# Reading a nanobody interface on Enhancer of rudimentary homolog

## The surface and the starting binder

The surface covered here runs across several strands of the target and onto a neighbouring loop. At one end lies a greasy patch made by Ile5, Leu7, Val8 and Leu70, with Arg17, Tyr19 and Asp21 close by. At the other end is the stretch from Gln77 to Asp83, where Thr78, Tyr79, Gln80, Pro81 and Tyr82 offer a mixture of rings, polar groups and backbone. The target is Enhancer of rudimentary homolog, a small and highly conserved protein.

Target sequence: MSHTILLVQPTKRPEGRTYADYESVNECMEGICKMYEEHLKRMDHISPSITYGISQLFDFIDDLADLSCLVYRADIQTYQPYDKDWIKEKIYVLLCWQAQQARK

The binder is a nanobody, a single antibody domain that reaches its target mainly through three loops, CDR1, CDR2 and CDR3. Its residues are numbered sequentially along the chain shown, not by an antibody scheme.

Starting binder: QVQLVESGGGLVQAGGSLRLSCVVSGSSSGFVYMGWYRQAPGKQRELVAAISSLGFTYYVDSVKGRFTISKDNAKKTVYLQMNSLKPEDTADYFCNLYALGDDGINVWGQGTQVTVSS

In the starting complex, Phe56 and Tyr58 of CDR2 covered the greasy end, while Tyr98 and Leu100 of CDR3 lay along the Thr78 to Tyr82 stretch. Tyr33 of CDR1 sat between them, touching Leu7, Leu70 and Pro81. Nothing was tested in the laboratory: the structures and every effect on binding are a model's predictions.

Each step below tried one or two mutations on the working design, meaning the best version so far.

## CDR2 over the greasy patch

Step 1 was Phe56Asp. Our model estimated that Phe56Asp diminished binding, so the working design stayed as it was. In CDR2, the binder's Phe56 had rested its ring against the target's Leu7, Val8 and Arg17. With Asp56 the model could not settle on a reliable placement, so no replacement contacts can be read. A likely reason is that aspartate is small and charged, a poor substitute for an aromatic ring beside leucine and valine. The nearby positive charge of Arg17 was evidently not enough to rescue it.

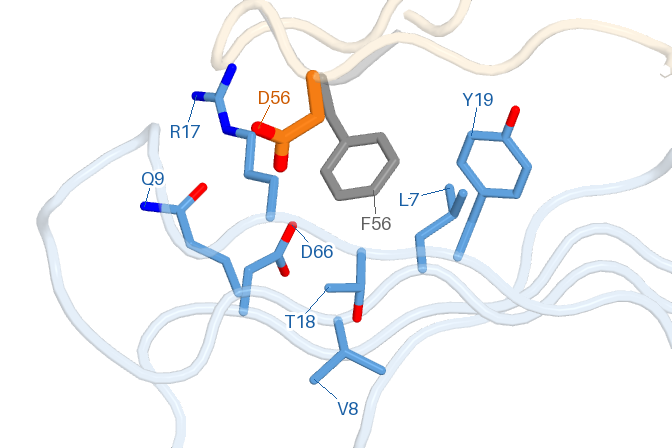
Phe56Asp laid onto the earlier design's pose, with the old side chain in gray, the new one in orange and target residues including Leu7, Val8 and Arg17 in blue. Only one of the repeated predictions is pictured each time, with dashes for its possible hydrogen bonds; only those that persist from model to model count as bonds in the text.

## CDR3 along the Thr78 to Tyr82 stretch

Step 2 was Tyr98Asn. The Tyr98Asn variant of the binder was predicted to gain affinity, and it became the working design. Tyr98, in CDR3, had spread over the target's Thr78, Tyr79, Gln80 and Pro81 and hydrogen-bonded to Gln80. Asn98 touched only Pro81 in that way, but its side chain hydrogen-bonded to Thr78 and to the backbone of Tyr79. Nearby, the backbone of Ala99 picked up a hydrogen bond to Gln80, and Asp102 now both touched and hydrogen-bonded to Tyr82. The smaller polar side chain may have suited this stretch by leaving room for its neighbours to make these contacts.

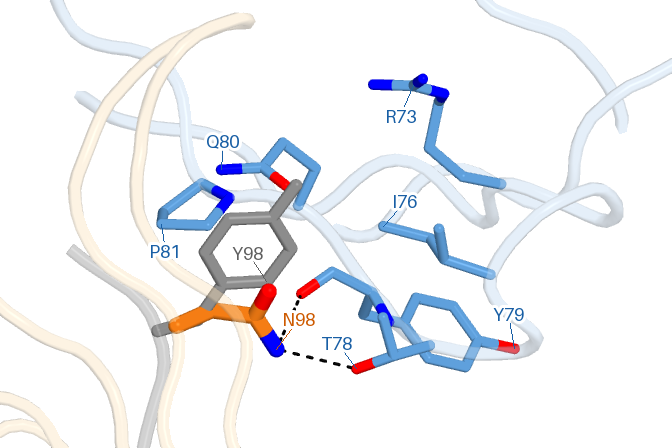
Tyr98Asn beside target residues Thr78, Tyr79, Gln80 and Pro81.

Step 3 paired Asn98Leu with Gly104Asp, both in CDR3. The predicted verdict on Asn98Leu with Gly104Asp was sharply reduced binding, and neither was kept. Asn98 had been making the polar contacts just described, while Gly104 only grazed the target's Gln80. The model gave no dependable placement for either new residue. Leucine gives up asparagine's polar group, which may have contributed, but the two mutations came together and the loss cannot be assigned to one of them.

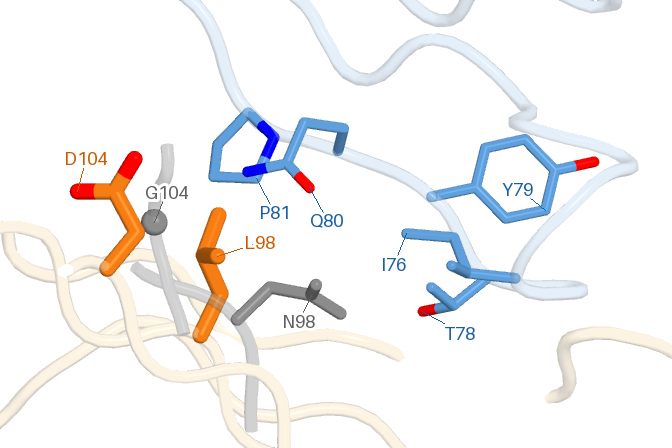
Asn98Leu and Gly104Asp laid onto the earlier design's pose, near target residues Thr78, Tyr79, Gln80 and Pro81.

Step 4 was Gly104Tyr, on its own. Our model estimated that Gly104Tyr greatly diminished binding, and the working design was unchanged. Again the variant had no trustworthy placement, so there are no new contacts to compare with glycine's light touch on Gln80. Size is the plainest suspect: glycine has no side chain, and a tyrosine here probably needs space that the interface does not offer.

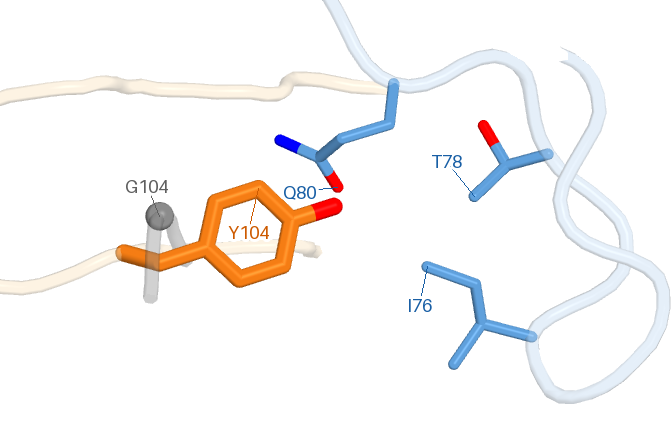
Gly104Tyr laid onto the earlier design's pose, near target residues Ile76, Thr78 and Gln80.

## CDR2 and CDR3 in turn

Step 5 was Phe56Asp again, now in the working design that carried Asn98. The Phe56Asp variant of the binder was predicted to lose much of its affinity, and the mutation was dropped. In this version Phe56 touched the target's Thr18 as well as Leu7, Val8 and Arg17. Asp56 once more left the model without a clear placement. The earlier inference still fits: a small charged group is a poor match for a site that a greasy ring had filled.

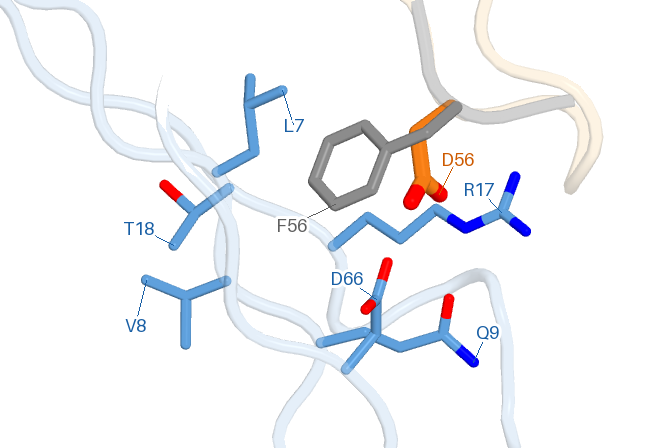
Phe56Asp laid onto the earlier design's pose, near target residues Leu7, Val8, Arg17 and Thr18.

Step 6 paired Leu54Gly in CDR2 with Leu100Tyr in CDR3. The predicted verdict on Leu54Gly with Leu100Tyr was improved binding, and both entered the working design. Position 54 held the target's Arg17 through a backbone hydrogen bond, which glycine preserved. Tyr100 touched the same three target residues as Leu100 had: Pro81, Tyr82 and Asp83. Val32 of CDR1 gained contact with Pro81, while two hydrogen bonds disappeared, one from the backbone of Tyr59 to Tyr19 and one from the Asn98 side chain to the backbone of Tyr79. A larger aromatic side chain beside Pro81 and Tyr82 may have helped, but this step alone cannot divide the credit.

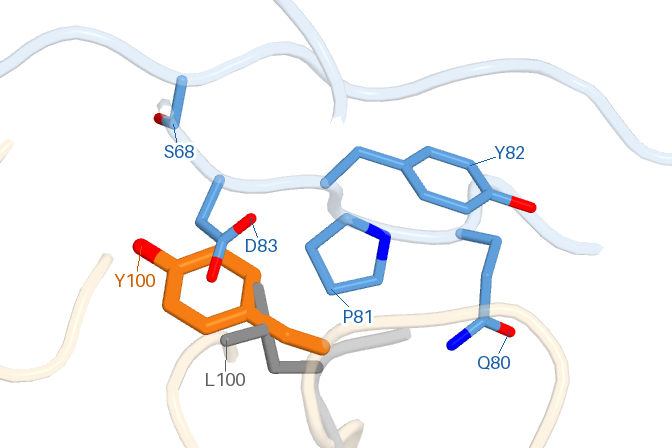
Leu100Tyr beside target residues Pro81, Tyr82 and Asp83.

Step 7 paired Asn98Thr with Ala99Thr, neighbours in CDR3. Our model estimated that Asn98Thr with Ala99Thr boosted binding, and both were carried forward. Thr98 still lay against the target's Pro81, as Asn98 had in the working design, and the backbone of residue 99 still hydrogen-bonded to Gln80. Elsewhere, Asn106 gained contact with Thr78, while Tyr33 left Pro81 and Lys64 lost its hydrogen bond to Tyr19. These modest exchanges do not explain the gain, nor do they show which threonine mattered.

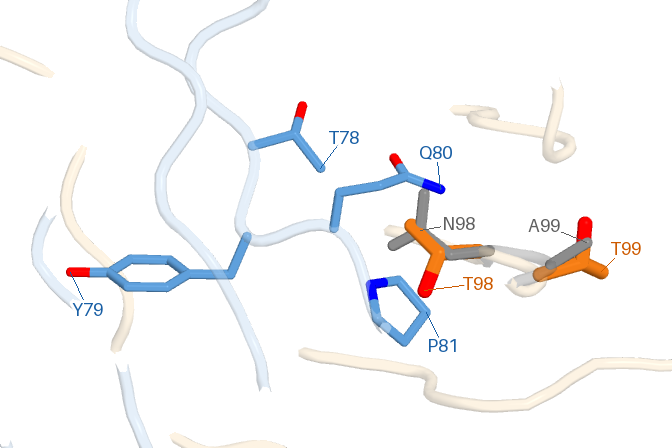
Asn98Thr and Ala99Thr beside target residues Thr78, Tyr79, Gln80 and Pro81.

Step 8 was Gly55Asp, in CDR2. The Gly55Asp variant of the binder was predicted to keep its affinity, with no clear change either way, and the working design kept its glycine. Residue 55 reached the target's Arg17 through a backbone hydrogen bond before and after. Asp55 might have been expected to attract the positively charged arginine, yet its side chain made no listed contact. That fits a neutral outcome. The only other change was that Tyr58 no longer rested against Asp21.

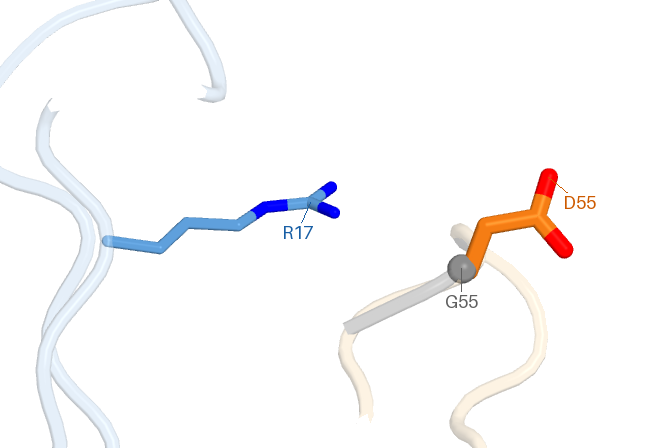
Gly55Asp beside target residue Arg17.

Step 9 was Tyr58Phe, also in CDR2. The predicted verdict on Tyr58Phe was reduced binding, and Tyr58 stayed. Tyr58 had touched the target's Ile5, Tyr19 and Asp21 and hydrogen-bonded to Asp21. Phe58 kept Ile5 and Tyr19 but lost both interactions with Asp21. The mutation removes just the hydroxyl group, so the missing hydrogen bond is the likeliest reason. A new hydrogen bond from Lys64 to Tyr19 and new contact between Asp102 and Tyr82 did not make up for it.

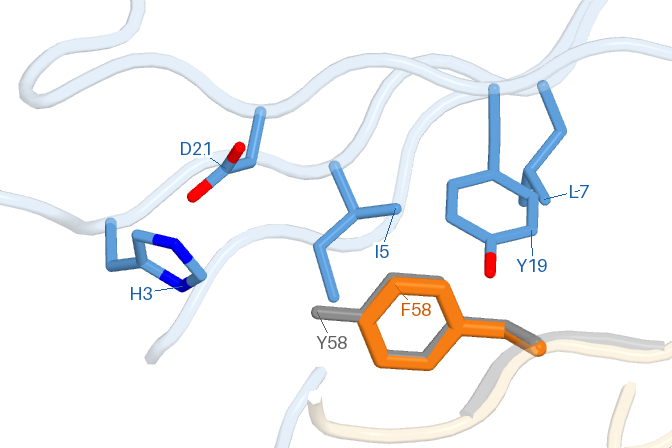
Tyr58Phe beside target residues Ile5, Tyr19 and Asp21.

## CDR3 charge, CDR1 and the CDR2 tyrosine

Step 10 paired Thr99Ser with Asp102Arg in CDR3. Our model estimated that Thr99Ser with Asp102Arg diminished binding, and neither was adopted. Ser99 kept the backbone hydrogen bond to the target's Gln80. Asp102 had hydrogen-bonded to Tyr82, whereas Arg102 ended up near the target's Arg73. Repulsion between those two positive charges may explain the loss, though the part played by Thr99Ser was not separated. New contact between Tyr33 and Pro81, and a backbone hydrogen bond from Arg45 to Gln77, did not offset it.

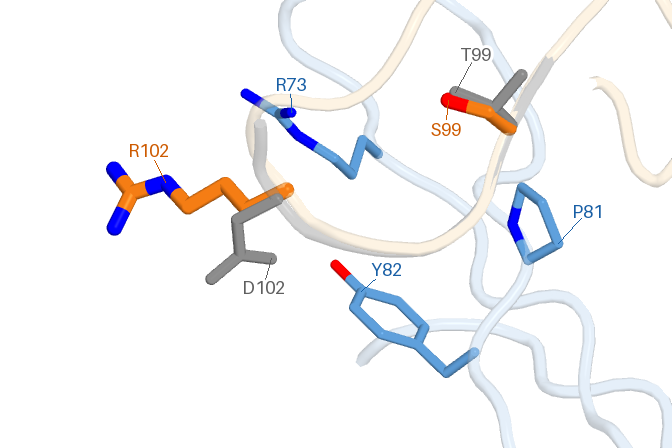
Thr99Ser and Asp102Arg near target residues Arg73, Pro81 and Tyr82.

Step 11 paired Val32Ala with Tyr33His in CDR1. The Val32Ala and Tyr33His variant of the binder was predicted to lose affinity, and the original pair remained. Val32 had touched the target's Pro81, and Ala32 made no lasting contact. Tyr33 had covered Leu7 and Leu70, whereas His33 met Pro81 instead. Tyr58 also lost its contact with Asp21, while Lys64 gained a hydrogen bond to Tyr19 and Asp102 touched Tyr82. Less greasy coverage of the two leucines is a reasonable explanation, but the mutations were not tried apart.

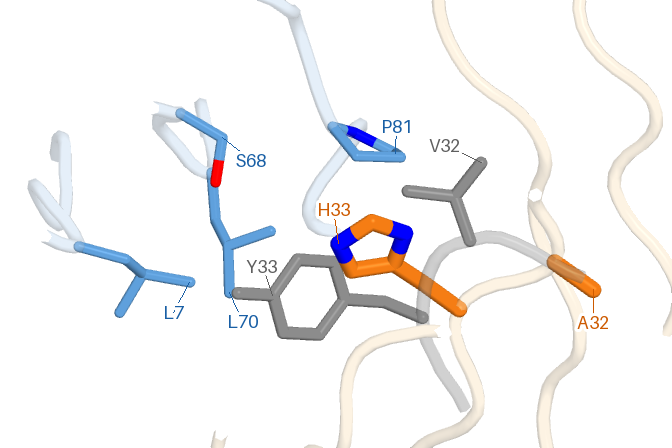
Val32Ala and Tyr33His near target residues Leu7, Leu70 and Pro81.

Step 12 paired Thr57Ser with Tyr58Phe in CDR2. The predicted verdict on Thr57Ser with Tyr58Phe was reduced binding, and the working design did not change. Residue 57 merely brushed the target's Tyr19, as threonine or as serine. Phe58 touched Ile5, Leu7, Tyr19 and Leu70, more greasy surface than Tyr58 had reached, but again without Asp21. The lost hydrogen bond is again the likely reason, in line with step 9. Phe56 also let go of Val8. Tyr33 touched Pro81, the backbone of Tyr59 hydrogen-bonded to Tyr19, and Asp102 met Tyr82, all without rescuing the variant.

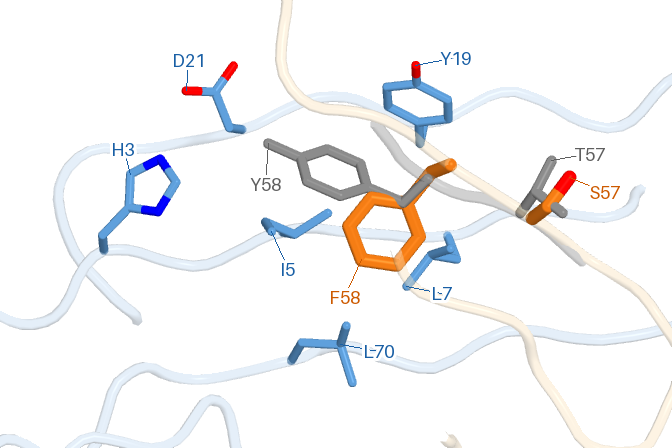
Thr57Ser and Tyr58Phe near target residues Ile5, Leu7, Tyr19, Asp21 and Leu70.

## Where CDR1 and CDR3 meet around Pro81

Step 13 was Tyr100Leu, in CDR3. Our model estimated that Tyr100Leu diminished binding, so Tyr100 was retained. Leu100 still touched the target's Tyr82 and Asp83 but no longer Pro81. Tyr33 took up contact with Pro81 and Lys64 hydrogen-bonded to Tyr19, yet the prediction still worsened. Losing the aromatic ring beside Pro81 is a likely cause. Because this mutation stood alone, it supports a real contribution from Tyr100 in the gain at step 6, while leaving the effect of Leu54Gly unknown.

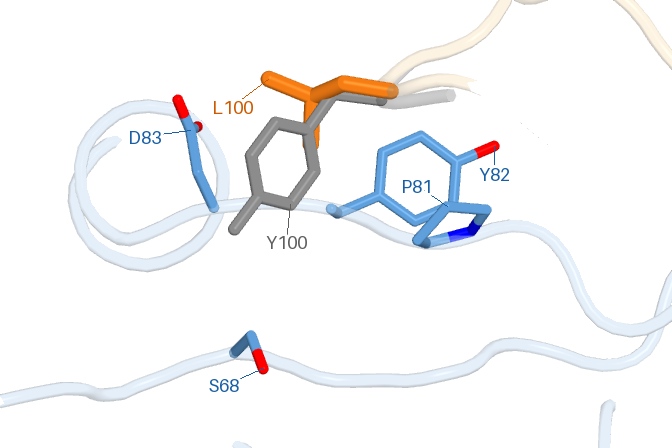
Tyr100Leu beside target residues Pro81, Tyr82 and Asp83.

Step 14 paired Phe31Ile in CDR1 with Tyr100Leu. The Phe31Ile and Tyr100Leu variant of the binder was predicted to lose affinity, and both mutations were set aside. Residue 31 had no lasting contact with the target in either form. This time Leu100 touched all three of Pro81, Tyr82 and Asp83, so a count of neighbours does not account for the loss. The missing aromatic ring may matter in itself. In CDR1, Val32 left Pro81, and Tyr33 exchanged Leu7 for Pro81. Any share due to Phe31Ile is unknown.

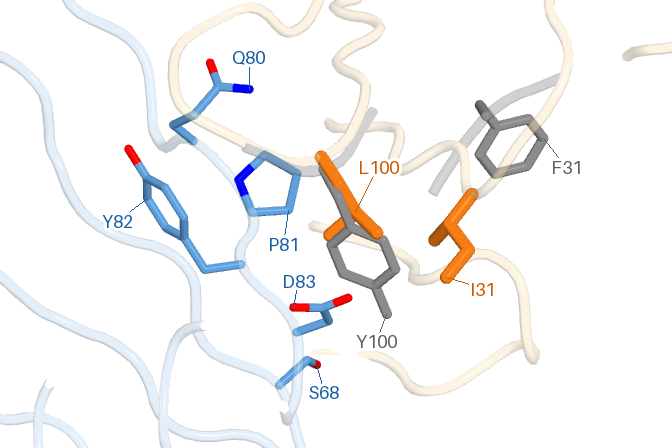
Phe31Ile and Tyr100Leu near target residues Pro81, Tyr82 and Asp83.

Step 15 paired Val32Pro in CDR1 with Tyr59Ile in CDR2. The predicted verdict on Val32Pro with Tyr59Ile was reduced binding, and neither was retained. Val32 had rested against the target's Pro81, but Pro32 only skimmed it. Residue 59 made the same faint contact with Tyr19 before and after. Tyr33 gained Pro81, and Lys64 gained a hydrogen bond to Tyr19. The weaker greasy contact at position 32 may have contributed, but the pair leaves the cause open.

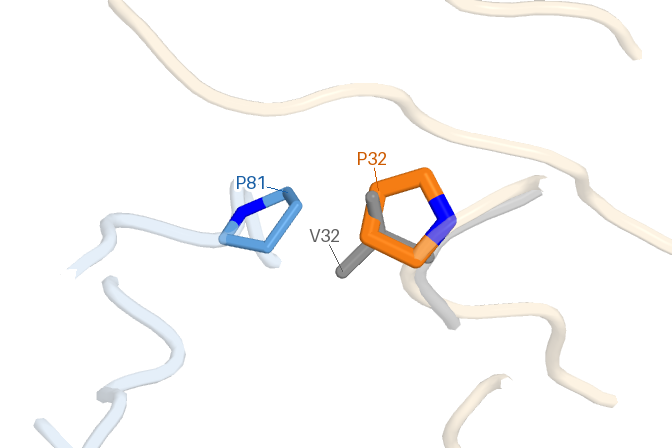
Val32Pro beside target residue Pro81.

Step 16 paired Tyr100Asn with Gly104Ile in CDR3. Our model estimated that Tyr100Asn with Gly104Ile greatly diminished binding, and the working design kept its tyrosine and glycine. Asn100 hydrogen-bonded to the target's Asp83 but lost the broad contact with Pro81, Tyr82 and Asp83. Ile104 lay against Gln80. Around them, Thr98 left Pro81, the backbone of Gly101 lost its hydrogen bond to Gln80, and Tyr58 moved off Asp21, while Tyr33 gained Pro81. One new hydrogen bond probably could not replace an aromatic side chain, though the share due to Gly104Ile is unresolved.

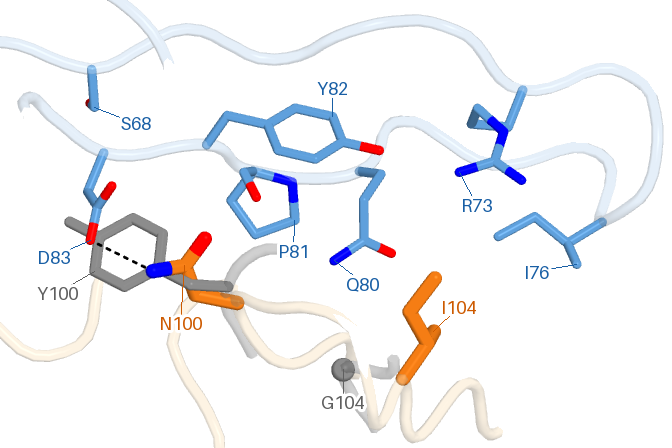
Tyr100Asn and Gly104Ile near target residues Gln80, Pro81, Tyr82 and Asp83.

Step 17 paired Tyr33Leu in CDR1 with Asn106Met in CDR3. The Tyr33Leu and Asn106Met variant of the binder was predicted to lose much of its affinity, and it was not adopted. Tyr33 had touched the target's Leu7 and Leu70, but Leu33 met Tyr79 instead. Asn106 had both touched and hydrogen-bonded to Thr78, and Met106 made no lasting contact. Methionine cannot replace asparagine's polar amide, which may be part of the reason. Tyr58 also lost all its contact with Asp21, and Val32 left Pro81. A new hydrogen bond from Tyr37 to Thr78 did not compensate, and the two mutations cannot be judged separately.

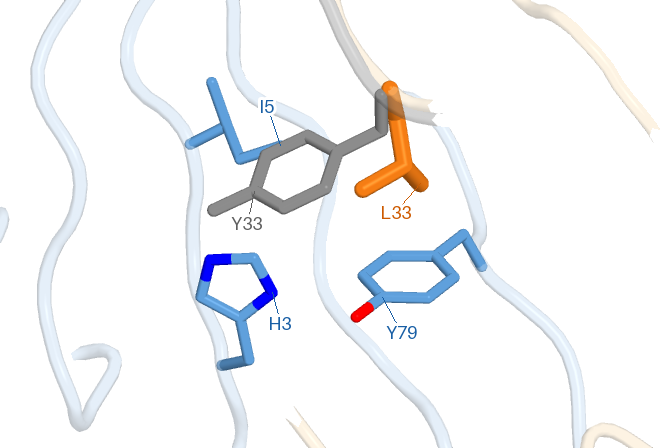
Tyr33Leu, with the old binder laid onto the new pose, near target residues Ile5 and Tyr79.

## The design that emerged

The best design overall was the one reached at step 7. It differs from the starting binder by Leu54Gly, Tyr98Thr, Ala99Thr and Leu100Tyr, and it is predicted to bind far better.

Final binder: QVQLVESGGGLVQAGGSLRLSCVVSGSSSGFVYMGWYRQAPGKQRELVAAISSGGFTYYVDSVKGRFTISKDNAKKTVYLQMNSLKPEDTADYFCNLTTYGDDGINVWGQGTQVTVSS

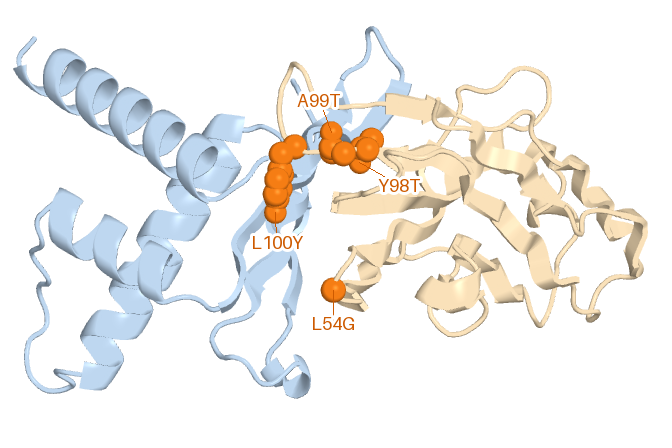
The whole final complex, with the target in pale blue, the binder in pale orange and the side chains that differ from the start as orange spheres.

## What this target wants from a binder

For the greasy patch around Leu7 and Val8, the predictions favor an aromatic side chain at position 56; aspartate lost there both times. Next to it, position 58 wants a tyrosine, whose ring meets Ile5 and Tyr19 while its hydroxyl serves Asp21. Phenylalanine lost there, alone and in a pair.

Along the Thr78 to Asp83 stretch, the predictions favor tyrosine at position 100. Leucine was worse on its own, and asparagine was much worse alongside another mutation. Position 98 seems to prefer something small and polar: asparagine beat tyrosine, and threonine then did well together with Thr99. Position 104 should stay glycine, since tyrosine alone was costly and the other replacements failed in pairs.

Arg17 is held by the backbone at positions 54 and 55, so side chains there may matter less. Aspartate at 55 changed nothing noticeable, and the separate effect of glycine at 54 is unknown.

Other lessons are tentative because the mutations came in pairs. They favor keeping Val32 and Tyr33 for greasy and aromatic contact, Asp102 near Tyr82, and Asn106 beside Thr78. They also advise against placing a positive charge near Arg73. Above all, a new contact elsewhere is weak compensation for losing a well-matched side chain at the centre of the interface.